# Substitutions in a minibinder against a Geobacter nitrate reductase subunit

A lone phenylalanine sits in a loop at this site, flanked by short strands and surrounded by arginines and lysine. The target is the putative iron-sulfur cluster-binding subunit of a Geobacter periplasmic nitrate reductase.

Target sequence: MAGRWFLFRFLSGYWSAARNIGAATPVCRPPRFKETASGSCGDCTACRDACPSAIIVRDFARKGPHLDFFQGRCTFCYLCAGACPKGILTLPNEGERMVIGRARLIRDRCLVREGCSVCIERCPEGALTLIFGRTIRVSKRKCTGCGGCRHVCPAKPNAMSIEPLNG

The starting binder has 81 residues and faces the site mainly with helices 3 and 4.

Starting sequence: QKEMIARIIDNDGNEKYLRFLYEDGKDTLLEPVEAENEEEYEEAIKEFIREVIRIHDDTDGDVDEDEVDELYQDFLEMLAQ

Here is the predicted structure of the unmutated complex.
């Protein structure tokens, strides 16, 4: 084996990945975020400061706000939209149902085989159910991507991923 | 209530068929039964999955067959553990 050649190829791939970290990674956004205007946020933190759940994050790697559900979930209160001075977050139309992401179970991390059902019990939309007594189905029709299931998941590492919608 | 039949292969390689009762958003294993036809029982498991999806989603309509296949693979992986 050409070990030095193998090591060089591995390091080269690693360097490329590091260079691209902030550019193409999709993120969960607050509701009604205008993705095409994400570069216009600059260093504004109005939406972060307004969120009562403290789930809105501004960091170097991303343009515009993203969501971190460690401390809570989105309650769709739209205080972030009310605080946005640039119209990049907007209030919903009357009766508009908002979906900001999709929960996905990481089965090999999930404690459901040990009797855990916390995310099912806490989902405000009824979007999670037990199937075969051993796995959890996420209803794509009912899930809003609020992050409540990730917030309450006791697994370490967390068994719930909240996937961003396509843009 | 829905009674459904699902096929499993135990650690010794023997086929067993499980009967499920789906009620109130949960399934309950009733008992294993012996089986004779793999293709028929794969479709029975998938029809159980379709009914769970319909009940969970509050719909009578078509289900996403890619999701059915995915949940069926989850069922098989669960049995292999």
């Amino acid at each position: 084996m050409a070990g030095r050649w193998f090591l060089f190829r591995f390091l080269s791939g690693y360097w490329s990945a590091a260079r691209n970290i902030g550019a193409a990674t999709p993120v969960c956004r607050p509701p009604r975020f205008k993705e095409t205007a994400s570069g216009s946020c600059g260093d504004c933190t109005a939406c972060r400061d307004a969120c009562p759940s403290a789930i809105i994050v501004r960091d170097f790697a991303r343009k515009g706000p993203h969501l971190d559900f460690f401390q809570g979930r989105c309650t769709f209160c739209y205080l972030c939209a009310g605080a946005c001075p640039k119209g990049i977050l907007t209030l919903p139309n009357e009766g508009e149902r908002m979906v900001i992401g999709r929960a996905r179970l990481i089965r090999d991390r999930c404690l459901v085989r040990e009797g855990c059902s916390v995310c099912i019990e806490r989902c405000p939309e009824g979007a999670l159910t037990l199937i075969f007594g051993r796995t959890i189905r996420v209803s794509k029709r009912k899930c809003t991507g609020c992050g409540g299931c990730r917030h309450v998941c006791p697994a370490k590492p967390n068994a719930m991923s909240i996937e961003p919608l396509n843009g | 209530q829905k009674e459904m039949i699902a096929r499993i292969i135990d650690n010794d390689g023997n086929e067993k068929y499980l009967r499920f009762l789906y009620e109130d958003g949960k399934d309950t294993l009733l008992e294993p039964v012996e089986a004779e036809n793999e293709e028929e029982y794969e479709e029975a498991i998938k029809e159980f999955i379709r009914e769970v999806i319909r009940i969970h989603d509050d719909t009578d309509g078509d289900v996403d067959e890619d999701e059915v296949d995915e949940l069926y693979q989850d069922f098989l992986e669960m049995l292999a553990q």

All structures and binding changes here are a model's predictions, not observations. Each mutant is made from, and compared with, the current lead, initially the starting binder. Residues numbered above 100 belong to the target, and lower numbers are the binder's unless stated otherwise.

## Gln81→Glu

What does an acid do at the binder's C-terminus?

Result: The substitution is predicted to be neutral and is not kept. A hydrogen bond to Arg113 gives way to a salt bridge with Arg134. The binder also shifts, gaining a hydrogen bond from Tyr22 to Thr129 and losing Asp74's packing against Arg107, so gains and losses may cancel.

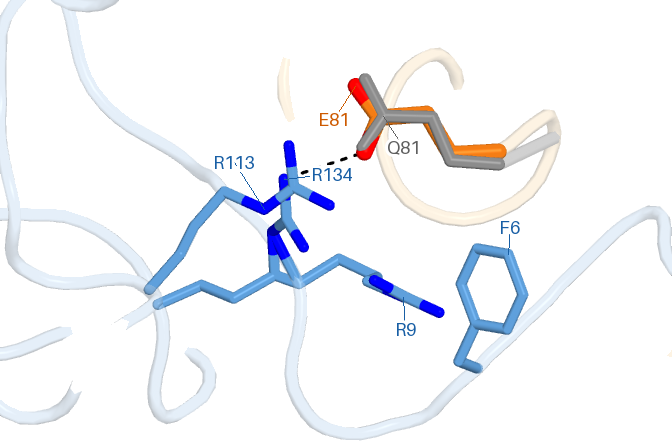
Gln81→Glu near the target's Arg113 and Arg134, with the old side chain gray, the new one orange and target residues blue. These views use one predicted model apiece and draw its polar contacts as dashes; the discussion ignores those that don't recur across predictions.

## Phe20→Met, Phe48→His, His56→Gln, Asp74→Ser

How do these substitutions across helices 2, 3 and 4 fare?

Result: The mutant ranks worse, and the model cannot place it reliably. In the lead, Phe48 rests on Phe132, Asp74 pairs with Arg107, and His56 lies against Ala127, Leu128 and Thr129 while hydrogen-bonding to Arg137 and the Gly126 backbone. Phe20 has no steady contact. Several losses could contribute.

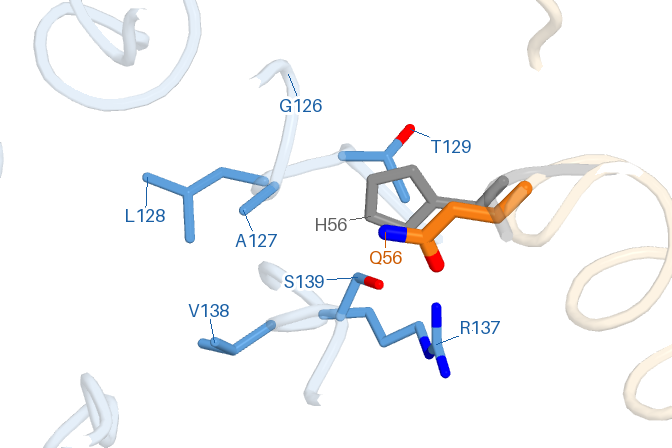
His56→Gln overlaid on the earlier pose, near the target's Gly126, Thr129 and Arg137.

## His56→Tyr

What happens with a larger ring at this helix 3 position?

Result: Tyrosine underperforms in silico, leaving the binding arrangement uncertain. It is longer than histidine and carries its polar group at the tip, so it probably cannot reproduce the fit between the Gly126 backbone and Arg137.

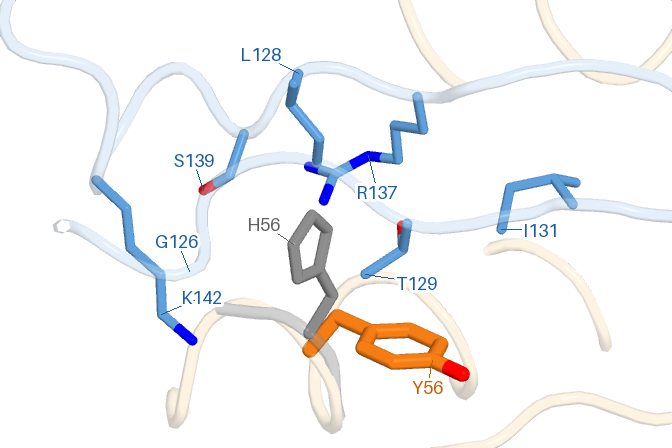
His56→Tyr among the target's Gly126, Thr129, Arg137 and Ser139.

## Asp74→Glu

How does lengthening this helix 4 acid affect the design?

Result: It is predicted to be beneficial, and the mutant becomes the current lead. Aspartate pairs with Arg107 alone. Glutamate bridges Arg107 and Arg134, packs against Thr135 and makes a backbone hydrogen bond to Arg134, with which Glu77 now pairs as well. The extra reach seems to outweigh lost contacts, including Val52's with Ile131.

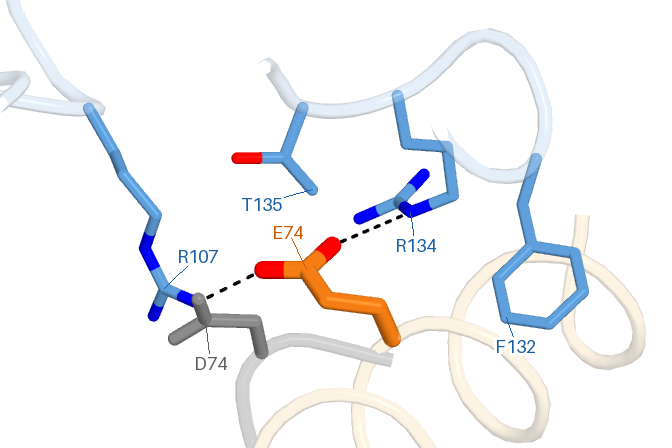
Asp74→Glu with the target's Arg107, Arg134 and Thr135.

## Phe20→Tyr, Ile49→Gln, Asp57→Glu, Glu77→Trp

What follows when a second acid is lengthened alongside three other substitutions?

Result: This mutant scores far below the lead, with no dependable placement. Phe20 and Ile49 both touch Phe132 in the lead and become more polar. Tryptophan removes the charge that pairs with Arg134, and glutamate may disturb Asp57's bonds to Arg137 and Ser139. Their effects cannot be separated.

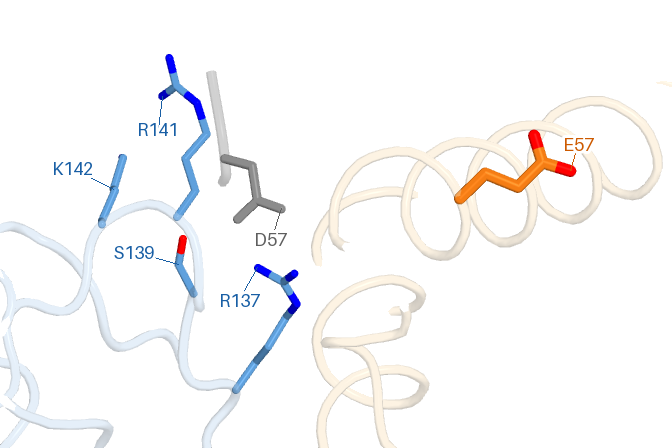
Asp57→Glu overlaid on the earlier pose, beside the target's Arg137, Ser139 and Arg141.

## Lys2→Asn, Ile53→Leu, His56→Leu, Met78→Glu

How do two leucines in helix 3 fare with changes near either end of the chain?

Result: The set is predicted to be strongly deleterious, and its position on the target is unresolved. Leucine lacks His56's side-chain hydrogen bonding, and Glu78 puts a charge where methionine covers Phe132. Either could be costly, as could reshaping Ile53 against Arg137. Lys2 makes no lasting contact.

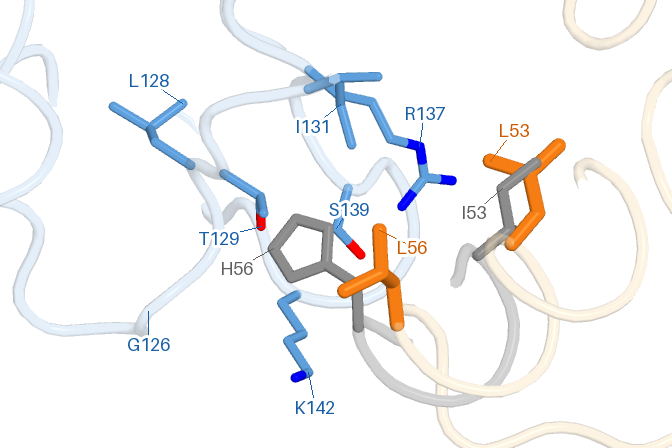
His56→Leu and Ile53→Leu near the target's Thr129, Ile131 and Arg137.

## Ile55→Val, Asp58→Gly, Glu70→Phe, Phe75→Tyr

What comes of removing two acids while adjusting a branched side chain and a ring?

Result: The mutant outperforms in silico and takes over as lead. Phe70 packs against Arg107, where glutamate had no steady contact, and aromatic rings generally sit well against arginine. Tyr75 retains the contact with Phe132, while Val55 stays off the target. Gly58, in a loop, gives up a salt bridge to Lys142, and Glu74 loses its bridge to Arg107. Phe70 plausibly compensates, but it is not tested alone.

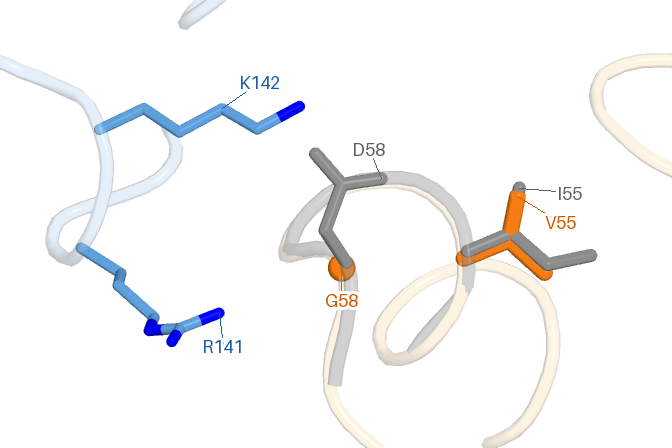
Asp58→Gly and Ile55→Val near the target's Arg141 and Lys142.

## Val52→Phe

What does more bulk do in the middle of helix 3?

Result: The mutant ranks worse than the lead. Valine only grazes Ile131, whereas phenylalanine packs against both Ile131 and Thr129. However, Phe48 leaves Phe132 and His56 leaves Ala127. With these neighbours, the ring may disrupt more than it adds.

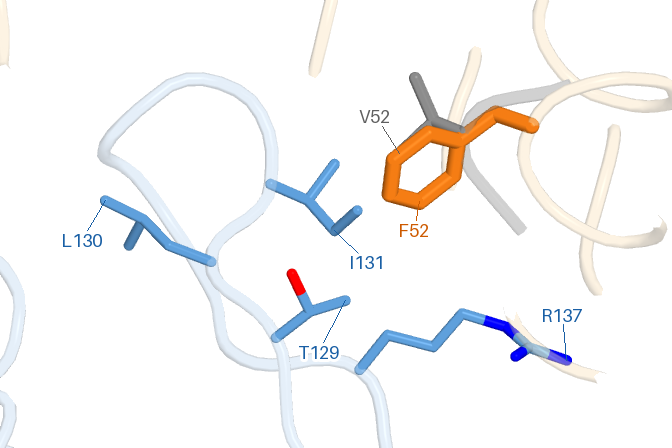
Val52→Phe beside the target's Thr129, Ile131 and Arg137.

## Phe48→Asp, Glu67→Asp, Glu77→Tyr, Gln81→Ala

How does the design respond to two new aspartates, a tyrosine and an alanine?

Result: It underperforms by a wide margin in silico. Asp48 loses the contact with Phe132, and Asp67 keeps the salt bridge to Arg137 but not the packing. Tyr77 still lies against Arg134, and Ala81 gives up only a glancing contact. Reduced packing is a possible cause.

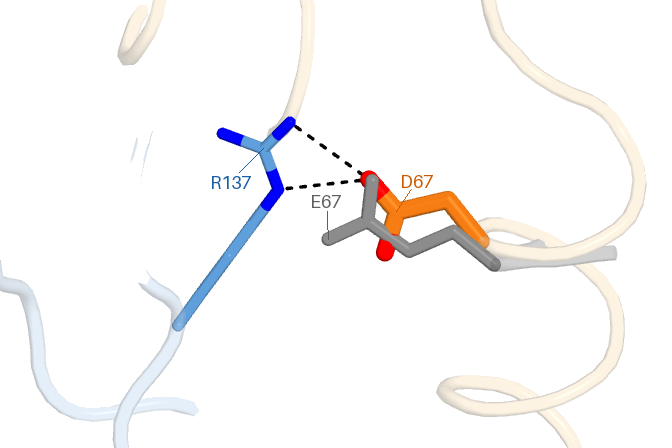
Glu67→Asp next to the target's Arg137.

## Glu67→Met, Glu74→Asp, Tyr75→Phe, Glu77→Ala

What if helix 4 reverts at two positions and loses two glutamates elsewhere?

Result: The mutant ranks far worse, and no trustworthy complex emerges. Methionine cannot form Glu67's salt bridge with Arg137, while the shorter Asp74 and Ala77 may fall short of Arg134. Phe75 retains a ring suited to Phe132.

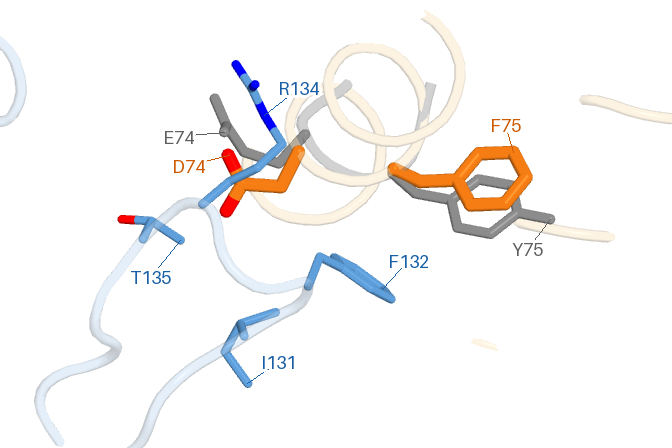
Glu74→Asp and Tyr75→Phe overlaid on the earlier pose, near the target's Phe132 and Arg134.

## Glu77→Pro

What does proline do late in helix 4?

Result: It is predicted to be deleterious. Pro77 still touches Arg134, but the binder moves, and Glu74 trades its salt bridge with that arginine for a backbone hydrogen bond and packing on Thr135. Proline lacks the backbone NH a helix uses, so local distortion may be responsible.

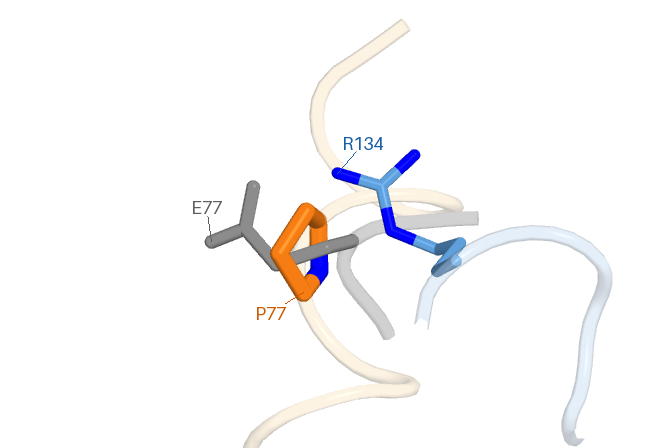
Glu77→Pro beside the target's Arg134.

## Phe48→Ile, His56→Glu, Glu67→Trp, Gln81→Asp

How does moving an acid from helix 4 to helix 3 fare with these accompanying changes?

Result: The mutant scores well below the lead and cannot be positioned with confidence. Trp67 removes a charge partner of Arg137, Glu56 replaces histidine's ring, and Ile48 alters the surface facing Phe132. Gln81 only brushes Arg134. The result cannot be pinned on the acid at 56.

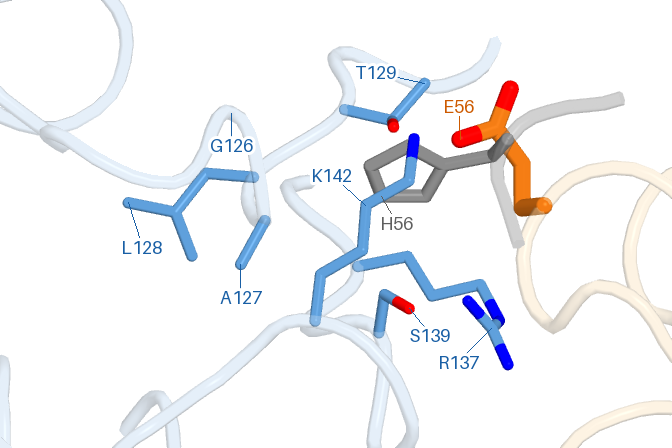
His56→Glu near the target's Gly126, Arg137 and Ser139.

## Ile49→Ser, Asp57→Phe, Phe70→Trp, Leu71→Met

What happens when these residues of helices 3 and 4 change size or polarity?

Result: Together they are predicted to be highly deleterious, with the docking left in doubt. Phenylalanine cannot make Asp57's side-chain bonds to Arg137 and Ser139, and serine offers Phe132 little hydrophobic surface. Phe70's packing on Arg107 and Leu71's on Ile131 may also suffer.

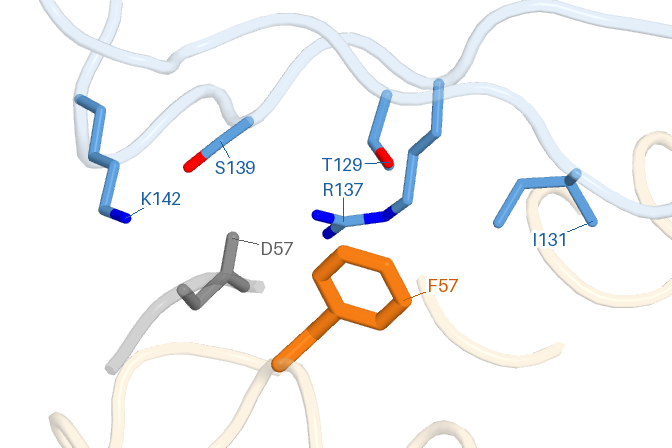
Asp57→Phe overlaid on the earlier pose, near the target's Arg137 and Ser139.

## Val52→Thr, Phe70→Tyr, Glu74→Arg, Glu77→Asn

How does a charge reversal in helix 4 combine with three milder substitutions?

Result: The mutant falls far below the lead in the ranking, and its placement is unclear. Arg74 puts a positive charge where glutamate pairs with Arg134, making repulsion a likely contributor. The others alter residues near Ile131, Arg107 and Arg134.

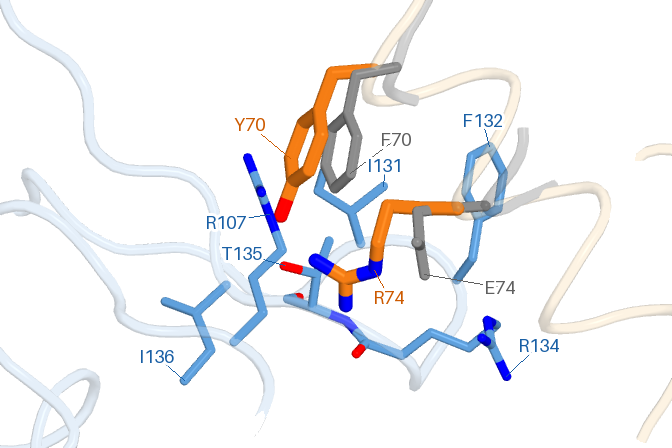
Glu74→Arg and Phe70→Tyr overlaid on the earlier pose, near the target's Arg107 and Arg134.

## His56→Arg, Glu67→Asp, Phe70→His, Glu77→Gln

What does arginine in helix 3 do alongside these helix 4 changes?

Result: The combination ranks much worse, without a reliable bound structure. Arginine may clash with or repel Arg137, to which His56 hydrogen-bonds. Meanwhile, Asp67 has less reach toward Arg137, His70 offers Arg107 a smaller ring, and Gln77 removes a charge near Arg134.

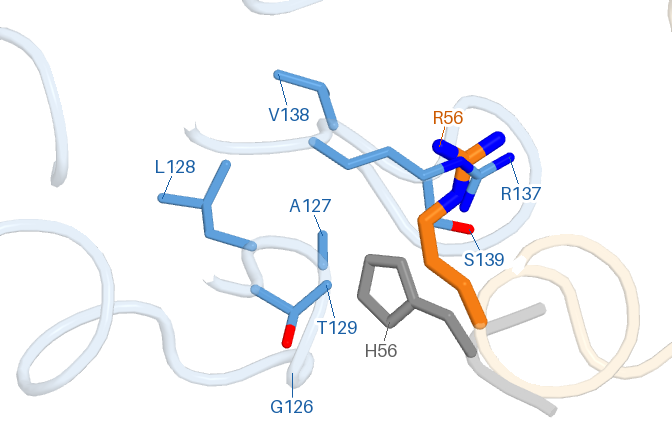
His56→Arg overlaid on the earlier pose, near the target's Thr129 and Arg137.

## Glu74→Ser

What is the effect of a small, uncharged side chain here?

Result: Serine scores below glutamate. It still touches Arg134, but the salt bridge disappears and the binder shifts. This single substitution suggests that the charge pair matters beyond simple contact.

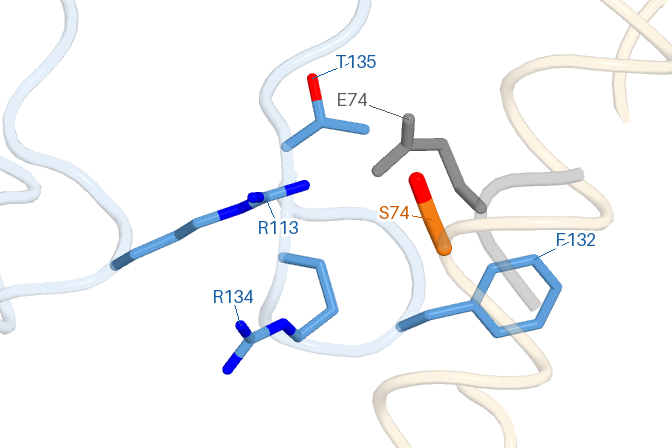
Glu74→Ser beside the target's Arg134 and Thr135.

## His56→Tyr, Phe70→Tyr, Tyr75→Ile, Glu77→Trp

How does rearranging the aromatic residues of helices 3 and 4 turn out?

Result: The mutant underperforms markedly in silico, and the model settles on no convincing arrangement. Tyr56 has already ranked worse alone, and Ile75 takes away a ring that meets Phe132. Any effect of Tyr70 near Arg107 or Trp77 near Arg134 is masked.

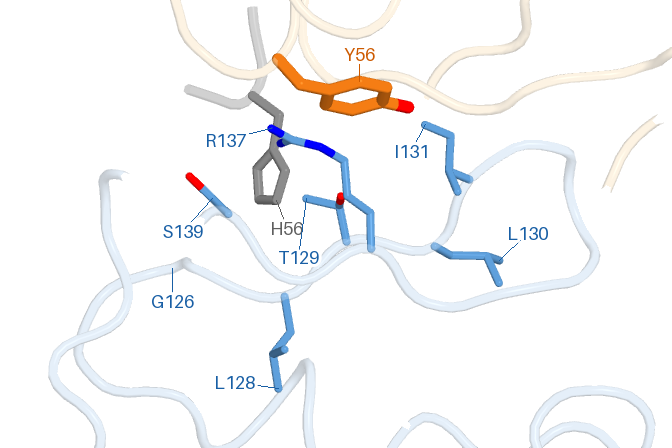
His56→Tyr near the target's Thr129, Ile131 and Arg137.

## Asp12→Gly, Val52→Phe, His56→Asp, Glu77→Ile

What happens when Phe52 is paired with aspartate at 56 and two more distant substitutions?

Result: The mutant ranks better and becomes the current lead. The binder shifts, and Asp56 exchanges histidine's contacts along Gly126 to Thr129 for a salt bridge with Arg137 and a backbone hydrogen bond to Ser139. Phe52 now packs against Ile131 and Arg137, while Phe48 leaves Phe132. Ile77 keeps the contact with Arg134, and loop position 12 stays off the target. Since Phe52 alone ranks worse, the smaller Asp56 may be making room for it, though the pair is not isolated.

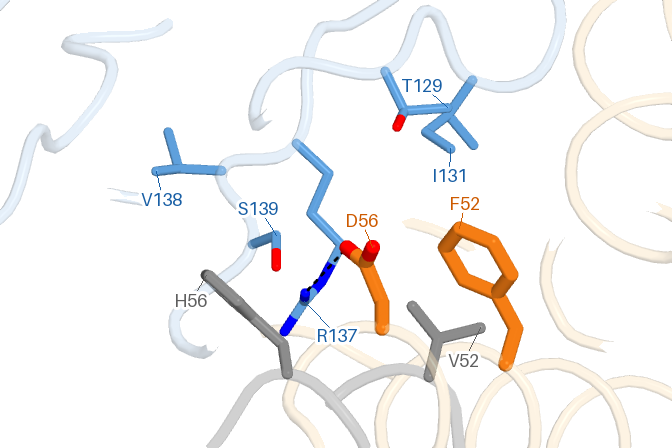
His56→Asp and Val52→Phe near the target's Ile131, Arg137 and Ser139.

## The final design

This last mutant is the best overall, ranking far better than the start, with a confidently predicted interface. It carries Asp12→Gly, Val52→Phe, Ile55→Val, His56→Asp, Asp58→Gly, Glu70→Phe, Asp74→Glu, Phe75→Tyr and Glu77→Ile.

Final sequence: QKEMIARIIDNGGNEKYLRFLYEDGKDTLLEPVEAENEEEYEEAIKEFIREFIRVDDGTDGDVDEDEVDFLYQEYLIMLAQ

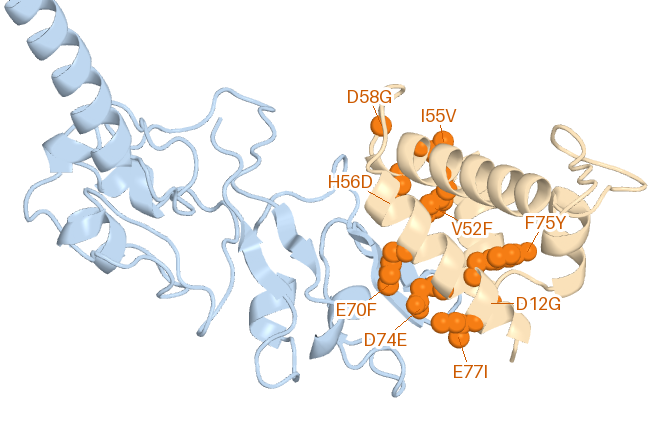
The final complex, with the target pale blue, the binder pale orange and side chains that differ from the start as orange spheres.

## What this target wants from a binder

The predictions favor acids aimed at the target's arginines, with hydrophobic packing alongside. Asp56, Asp57 and Glu67 pair with Arg137, while Phe52 and Ile53 pack against it. Position 74 favors glutamate, which reaches Arg134, and Ile77 lies against the same arginine. The backbones of Val55 and Asp56 add hydrogen bonds to Arg141 and Ser139.

The nonpolar patch is best matched by rings and greasy side chains: Tyr75 and Met78 on Phe132, and Phe52 and Leu71 on Ile131. Phe70 covers Arg107 and Thr135.

Single substitutions argue against serine at 74, proline at 77, tyrosine at 56, and phenylalanine at 52 while His56 remains. Combined mutants caution, less firmly, against positive charges facing the arginines, removing the acids at 57 or 67, and placing charges against Phe132.